The target is a TonB C-terminal domain-containing protein from Polaribacter.

Target sequence: MKKLSIVLVISLMTVFSSFANNNDDKVKEEVNNKLRNKIENLLGDYQNILDNSEEKTSVKFLINRKGEIIVLSVNTNKQNIANYIKTKLNYKRTAIKNVKFLKAYTLPIKFVKE

Starting minibinder: SDFNPKDIVKFEVVEIDGEKMYRFVFKNGQELILDADRFLAVGDDILDDPEVDPKIAEQIRKALEEVKAEQ

Folding the sequences together gives this model.
């Protein structure tokens, strides 16, 4: 019996200024972790869209002032994968404190077929 | 970090496959093309940035009003 496995890989770019405040870096990390967790939950069970053993992509998005995810692009040549991600994420409210509005976030995504 | 309203150097409404799309060009030559729904979702937030070029802001405002009137 195959078990469903959801594997999300988030590439976090931590930019350290030589004189950066460590508290500011911790806040950014917490926001990124919460965004990753929310998006993982929203993507849900993707097994029906997979033809291959795995699909690697990334999503670039903004958060608007209402806290909604606005997908800008999905880095894939497979329209069904892009449409799945757009459908699951667009306009979903995140309710995440300290998120930056109109900041481009990039989340790498790896779908794995069980 | 590559989306900054102050860096918008061109905005235009274009038609792609019979659908109005909302095109932004940035200083670094990158572009962003949004459908009406996503444009509605970010348009007022862009206009709230006081560093957006006033001429571009007026073009965005007019386009946003037209999209709102169609909803």
């Amino acid at each position: 019996m195959k078990k469903l496995s959801i594997v999300l890989v988030i590439s976090l770019m931590t930019v350290f200024s030589s004189f950066a405040n460590n508290n500011d870096d911790k806040v950014k990390e917490e926001v990124n972790n919460k965004l990753r967790n929310k998006i993982e939950n929203l993507l849900g069970d993707y097994q029906n869209i997979l033809d291959n053993s795995e699909e690697k992509t990334s999503v670039k998005f903004l958060i608007n002032r209402k806290g909604e995810i606005i997908v800008l692009s999905v880095n894939t040549n497979k329209q069904n994968i892009a449409n799945y991600i757009k459908t699951k994420l667009n306009y979903k409210r995140t309710a995440i404190k300290n998120v930056k509005f109109l900041k481009a976030y990039t989340l790498p995504i790896k779908f794995v077929k069980e | 970090s590559d989306f900054n309203p102050k860096d918008i150097v061109k905005f235009e409404v274009v038609e792609i496959d019979g659908e109005k799309m909302y095109r932004f060009v940035f200083k670094n030559g990158q572009e962003l093309i949004l459908d009406a729904d996503r444009f509605l979702a970010v348009g007022d937030d862009i206009l709230d940035d006081p560093e957006v070029d006033p001429k571009i802001a007026e073009q965005i405002r007019k386009a946003l009003e037209e999209v709102k009137a169609e909803q």

All structures and binding outcomes here are computed, not measured.

What does Phe3Leu+Leu34Ile do to the starting design, our first parent? The binder's Phe3, in the N-terminal loop, rests against target Leu62 and Leu102, while its strand residue Leu34 grazes target Leu72. The result is a large predicted loss. No reliable bound arrangement emerges; losing the ring may matter, but either mutation could be responsible.

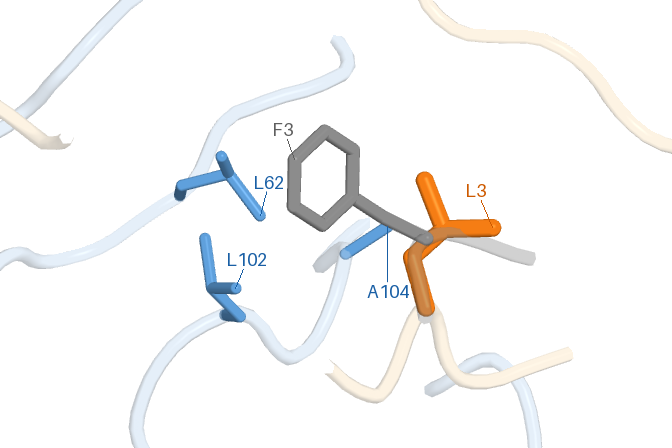
Phe3Leu near target Leu62, Leu102 and Ala104, with the old side chain gray, the new orange and target residues blue. Throughout, dashed lines are the polar contacts of just the one model drawn; the text follows the consensus of the predictions, so the two can differ.

How does Phe3Met+Val42Ile compare? Alongside Phe3, this changes Val42 in the binder's first helix, which lies against target Ile70 and Leu102. Predicted binding is sharply reduced, and the binder cannot be placed with confidence. Both replacements are hydrophobic, so shape may count as well as greasiness.

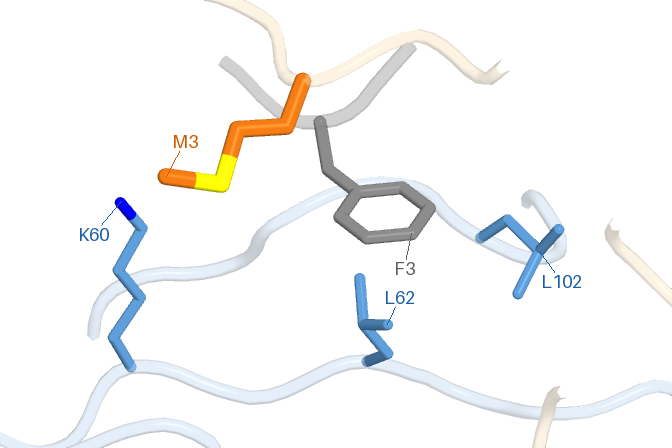
Phe3Met, overlaid on the parent's pose, near target Lys60, Leu62 and Leu102.

What happens with Asp37Lys? Asp37, in the binder's first helix, only brushes target Tyr91. This is a predicted gain, and the variant becomes the parent. Lys37 settles against Tyr91, probably because its long hydrocarbon stem suits an aromatic ring better than a short carboxylate does.

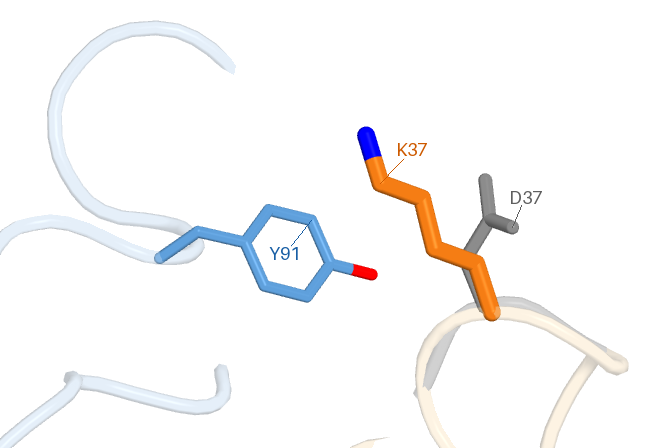
Asp37Lys beside target Tyr91.

What about Asp48Glu? On the same helix, Asp48 leans against target Arg65 and forms a salt bridge with it. Predicted binding is unchanged, so the parent stays. The longer glutamate keeps the salt bridge but not the snug contact, suggesting that exact fit matters little here.

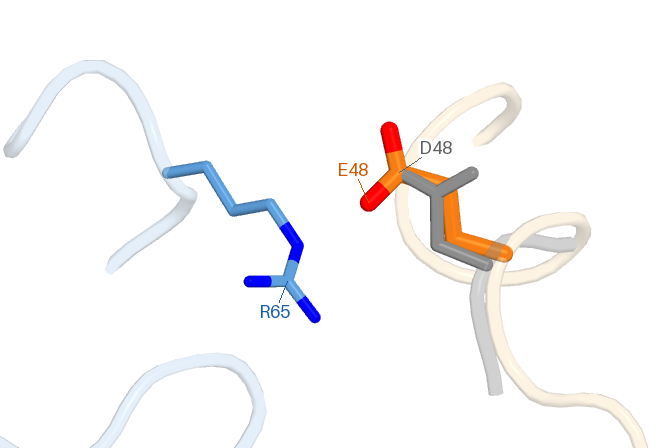
Asp48Glu beside target Arg65.

What is the effect of Phe3Lys? In this parent, the binder's Phe3 sits against target Leu62. The calculation strongly disfavors the mutation and yields no dependable pose. A flexible, charged chain is probably a poor substitute for a ring on this hydrophobic patch, particularly with target Lys60 nearby.

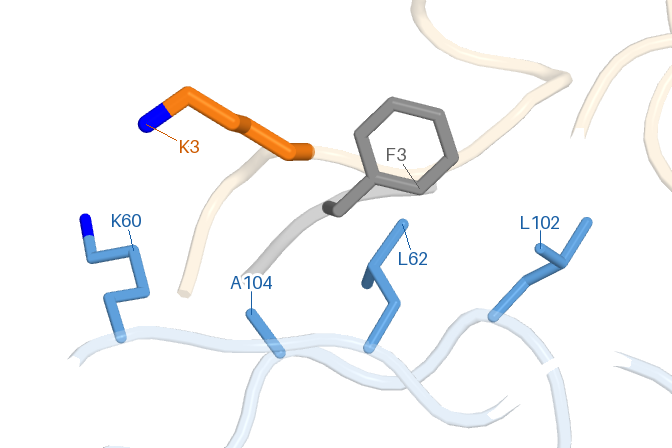
Phe3Lys, overlaid on the parent's pose, near target Lys60, Leu62, Leu102 and Ala104.

How does Asn4Asp fare? The binder's loop residue Asn4 has no lasting contact with the target. Predicted binding holds level, and the mutation is set aside. Asp4 makes no steady contact either. Binder Asp48 lets go of target Arg65 without evident cost, so that salt bridge looks dispensable.

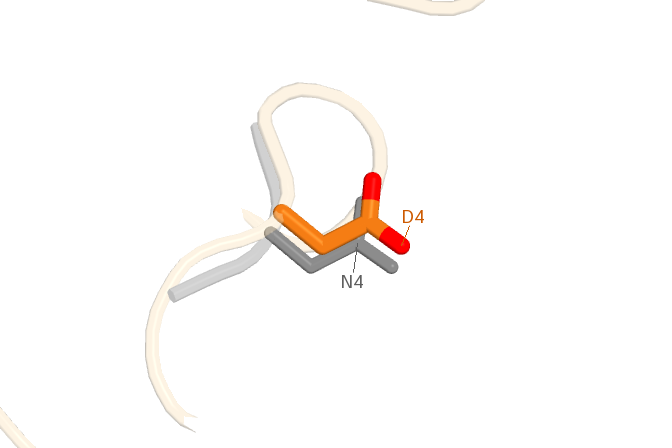
Asn4Asp, with no target residue close enough to draw.

What comes of Lys37Leu+Arg38Ile? The binder's Lys37 touches target Tyr91, while its neighbor Arg38 lies along target Ile70 and Tyr91 and hydrogen-bonds to the Val71 backbone. A large predicted loss follows, with no trustworthy docking. Isoleucine's side chain cannot make that hydrogen bond, a plausible cause, though this round changes both positions.

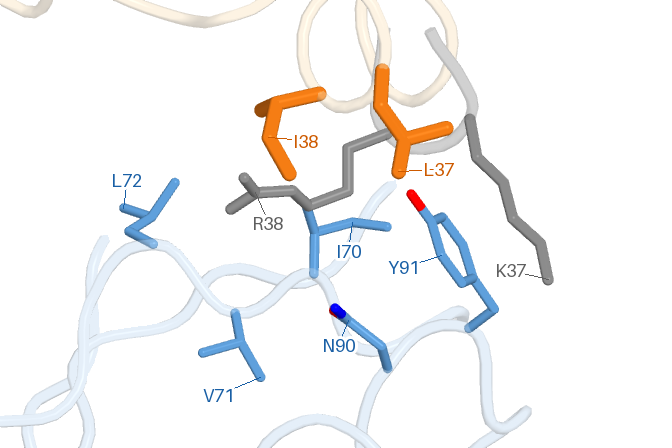
Lys37Leu+Arg38Ile near target Ile70, Val71, Leu72, Asn90 and Tyr91.

Where does Phe3Tyr lead? It adds a hydroxyl to the binder ring that contacts target Leu62. The calculation finds no real difference, and the parent is retained. Tyr3 shifts to target Lys60, Leu72 and Ala104, and binder Asp48 releases target Arg65. Keeping a six-membered aromatic ring apparently preserves a workable fit.

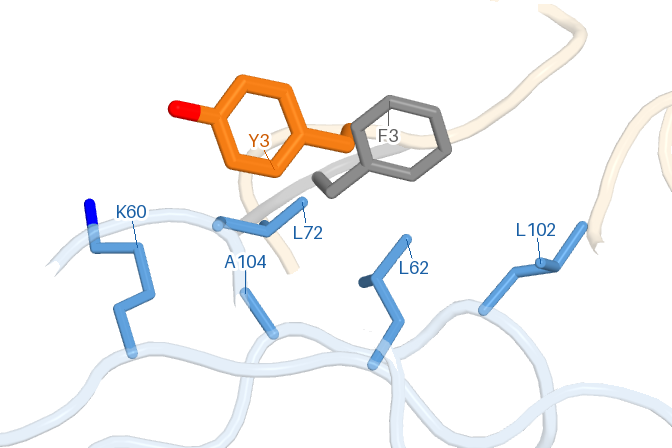
Phe3Tyr among target Lys60, Leu62, Leu72, Leu102 and Ala104.

What does Lys37Asp+Gln59Lys bring? The binder's Lys37 rests on target Tyr91, whereas Gln59, in its second helix, makes no steady target contact. Predicted binding is reduced, so neither is kept. Asp37 again only skims Tyr91, and Lys59 stays clear of the target. Binder Ala41 picks up Tyr91, while Asp48 loses target Arg65. Undoing the earlier gain at position 37 is the likeliest explanation.

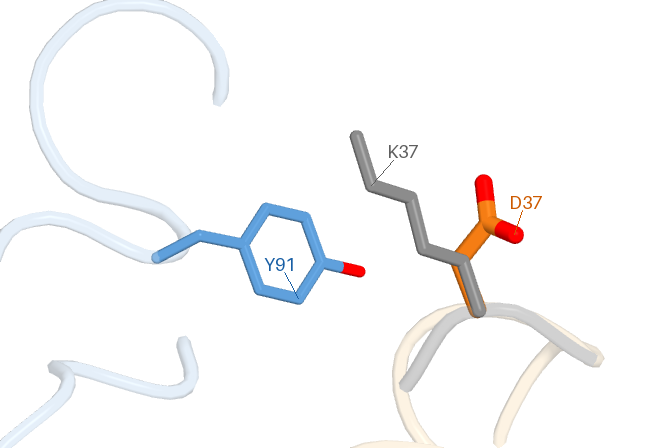
Lys37Asp beside target Tyr91.

How is Ser1Asn+Val42Glu judged? The binder's Ser1 lightly touches target Lys60 and Ala104, and its Val42 nestles against target Ile70 and Leu102. The pair is heavily disfavored by the calculation, leaving the pose uncertain. Burying a carboxylate between hydrophobic side chains is probably costly, although Ser1Asn may contribute.

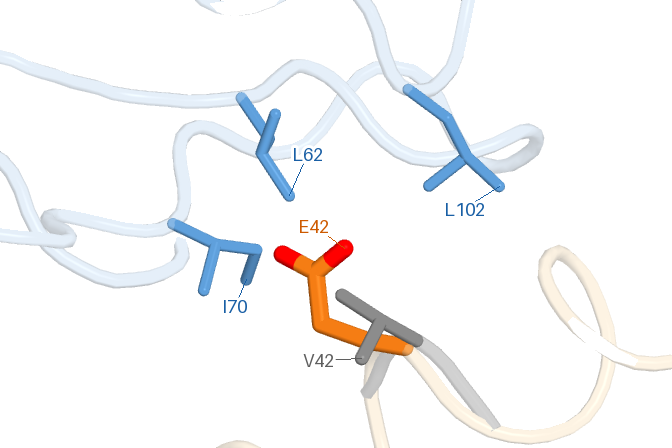
Val42Glu, overlaid on the parent's pose, near target Leu62, Ile70 and Leu102.

And Phe3His+Leu34Pro? These replace the binder's ring on target Leu62 and the strand residue just reaching target Leu72. Predicted binding falls steeply, and no convincing complex forms. Histidine is smaller and more polar than phenylalanine, and proline removes a backbone NH from the strand; either could explain it.

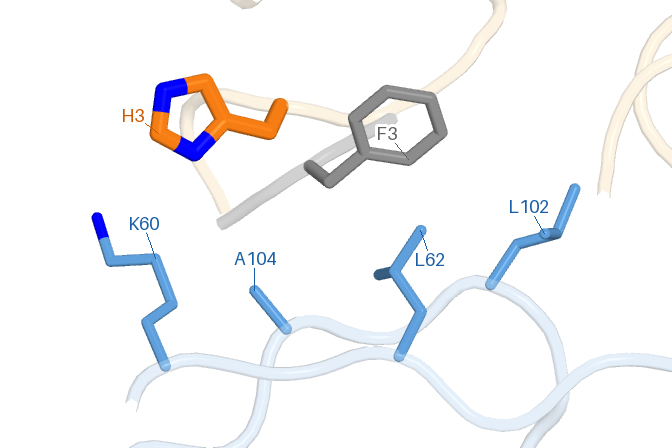
Phe3His, overlaid on the parent's pose, near target Lys60, Leu62, Leu102 and Ala104.

What follows from Arg38Leu+Ala41Leu? The binder's Arg38 contacts target Ile70, Tyr91 and the Val71 backbone. A turn along the helix, Ala41 touches target Ile70 and hydrogen-bonds through its own backbone to target Asn64. The predicted loss is large, with no settled binding mode. Leu38 lacks a side-chain hydrogen-bond donor, and Leu41 may crowd a close approach.

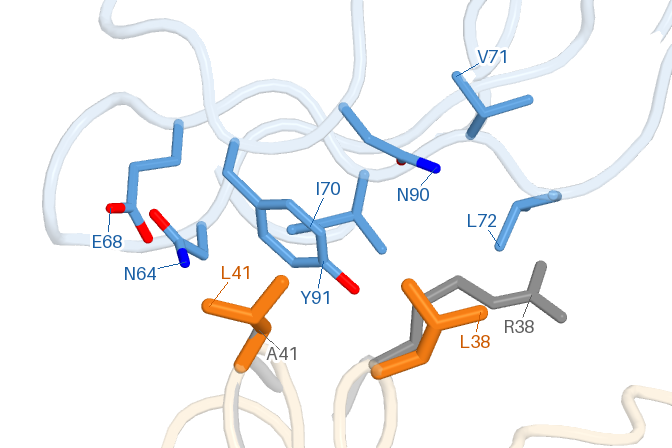
Arg38Leu+Ala41Leu, overlaid on the parent's pose, near target Asn64, Ile70, Val71 and Tyr91.

What does Asp2Tyr+Pro5Met do? In the binder's N-terminal loop, Asp2 grazes target Lys103 and Ala104, and Pro5 grazes target Leu102. Predicted binding is essentially unchanged, and the parent stands. Tyr2 presses against Lys103 and Ala104, and Met5 against target Leu62 and Leu102. The backbones of Met5 and Phe3 hydrogen-bond to those of Leu102 and Ala104, respectively. However, binder Phe3, Arg38 and Asp48 lose their packing with target Leu62, Tyr91 and Arg65, which may offset the additions.

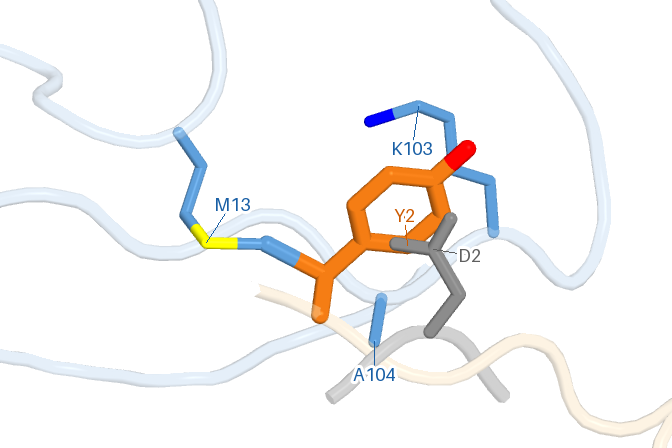
Asp2Tyr near target Met13, Lys103 and Ala104.

How does Phe3Met+Asp45Arg turn out? The binder's Phe3 meets target Leu62, while its helix residue Asp45 lies against target Arg65 and Leu102 and hydrogen-bonds to the Arg65 backbone. Predicted binding is greatly reduced, without a credible pose. Arg45 would set positive charge beside Arg65, but the missing ring is an equally plausible cause.

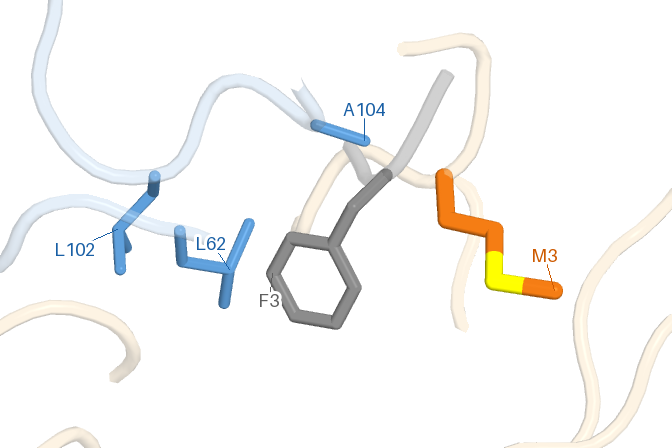
Phe3Met, overlaid on the parent's pose, near target Leu62, Leu102 and Ala104.

What of Arg38Asp+Ala41Glu? Both binder residues touch target Ile70, with Arg38 also bonding to the target's Val71 backbone and Ala41 to its Asn64. The calculation weighs heavily against this pair and cannot dock it reliably. Aspartate cannot donate a side-chain hydrogen bond, and two acids may sit badly beside hydrophobic Ile70.

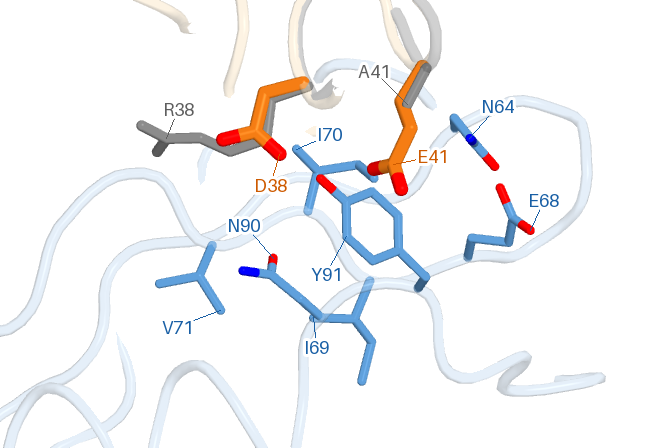
Arg38Asp+Ala41Glu, overlaid on the parent's pose, near target Asn64, Glu68, Ile70, Val71 and Tyr91.

What changes with Asp2Asn+Pro5Phe? The binder's Asp2 has only glancing contact with target Lys103 and Ala104, as does its Pro5 with target Leu102. Predicted binding is improved, making this the new parent. Asn2 rests against Ala104 and hydrogen-bonds to its backbone. Phe5 takes over target Leu62 from Phe3, and binder Val42 shifts from Leu102 to Leu62. The added ring may cover this hydrophobic patch better, but the credit cannot be divided between the mutations.

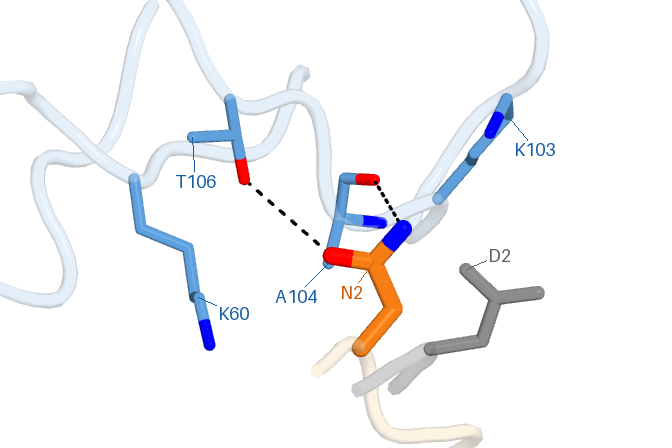
Asp2Asn near target Lys60, Lys103, Ala104 and Thr106.

What results from Asn4Asp+Arg38Asn? The binder's Asn4 still has no steady partner, while its Arg38 contacts target Ile70 and hydrogen-bonds with Tyr91 and the Val71 backbone. The pair gives a predicted gain and is carried forward. Asp4 stays free, and Asn38 keeps Ile70 and the Val71 bond while hydrogen-bonding to Tyr91. Binder Phe3 gains target Ala104, Phe5 gains Leu102, and Val42 returns from Leu62 to Leu102. Asn4Asp alone was neutral in an earlier parent, so Asn38 is the likelier contributor, perhaps because a compact amide bonds with less flexibility to lose.

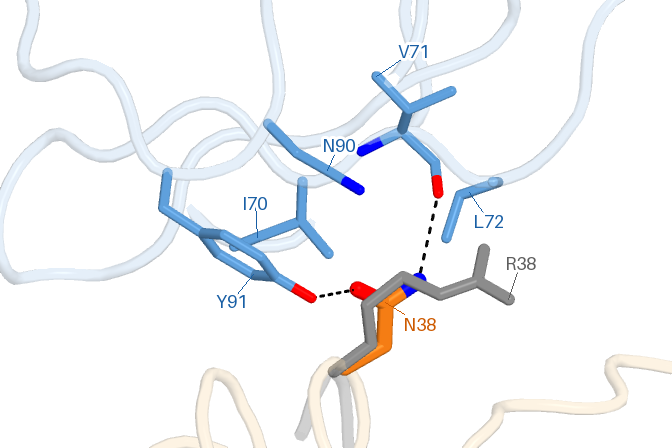
Arg38Asn near target Ile70, Val71, Leu72, Asn90 and Tyr91.

This last variant, Asp2Asn+Asn4Asp+Pro5Phe+Asp37Lys+Arg38Asn, is the best overall, with a confidently modelled interface and a large predicted gain over the start.

Final sequence: SNFDFKDIVKFEVVEIDGEKMYRFVFKNGQELILDAKNFLAVGDDILDDPEVDPKIAEQIRKALEEVKAEQ

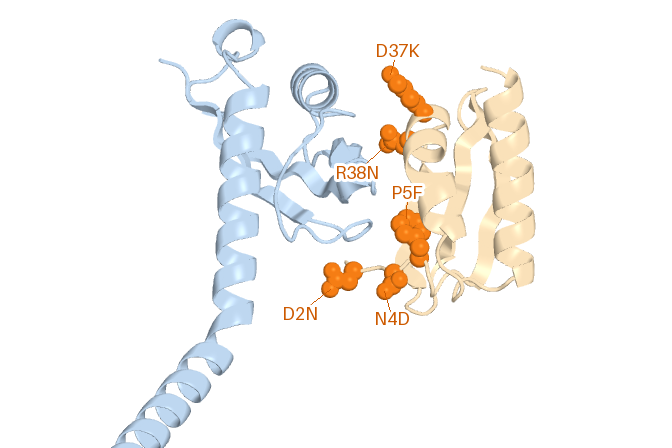
The final complex, with the target pale blue, the binder pale orange and side chains that differ from the start as orange spheres.

So what does this target want from a binder? The predictions favor hydrophobic cover for its strands and neighboring loop: binder Phe3 on target Leu72 and Ala104, Phe5 on Leu62 and Leu102, Leu32 on Leu72, and Val42 on Ile70 and Leu102. Position 3 appears to need phenylalanine or tyrosine.

Along the binder's helix, they favor lysine at 37 against target Tyr91 and a hydrogen-bond donor at 38, preferably asparagine, for the Val71 backbone. Small Ala41 fits by target Asn64, Ile70 and Tyr91, and Asp45 bonds to the Arg65 backbone. Binder positions 4 and 48 seem more forgiving.

The calculations argue against lysine at binder position 3. More tentatively, since these mutations came in pairs, they disfavor leucine, methionine or histidine there, aspartate at 37, aliphatic or acidic residues at 38, bulk at 41, glutamate or isoleucine at 42, and arginine at 45.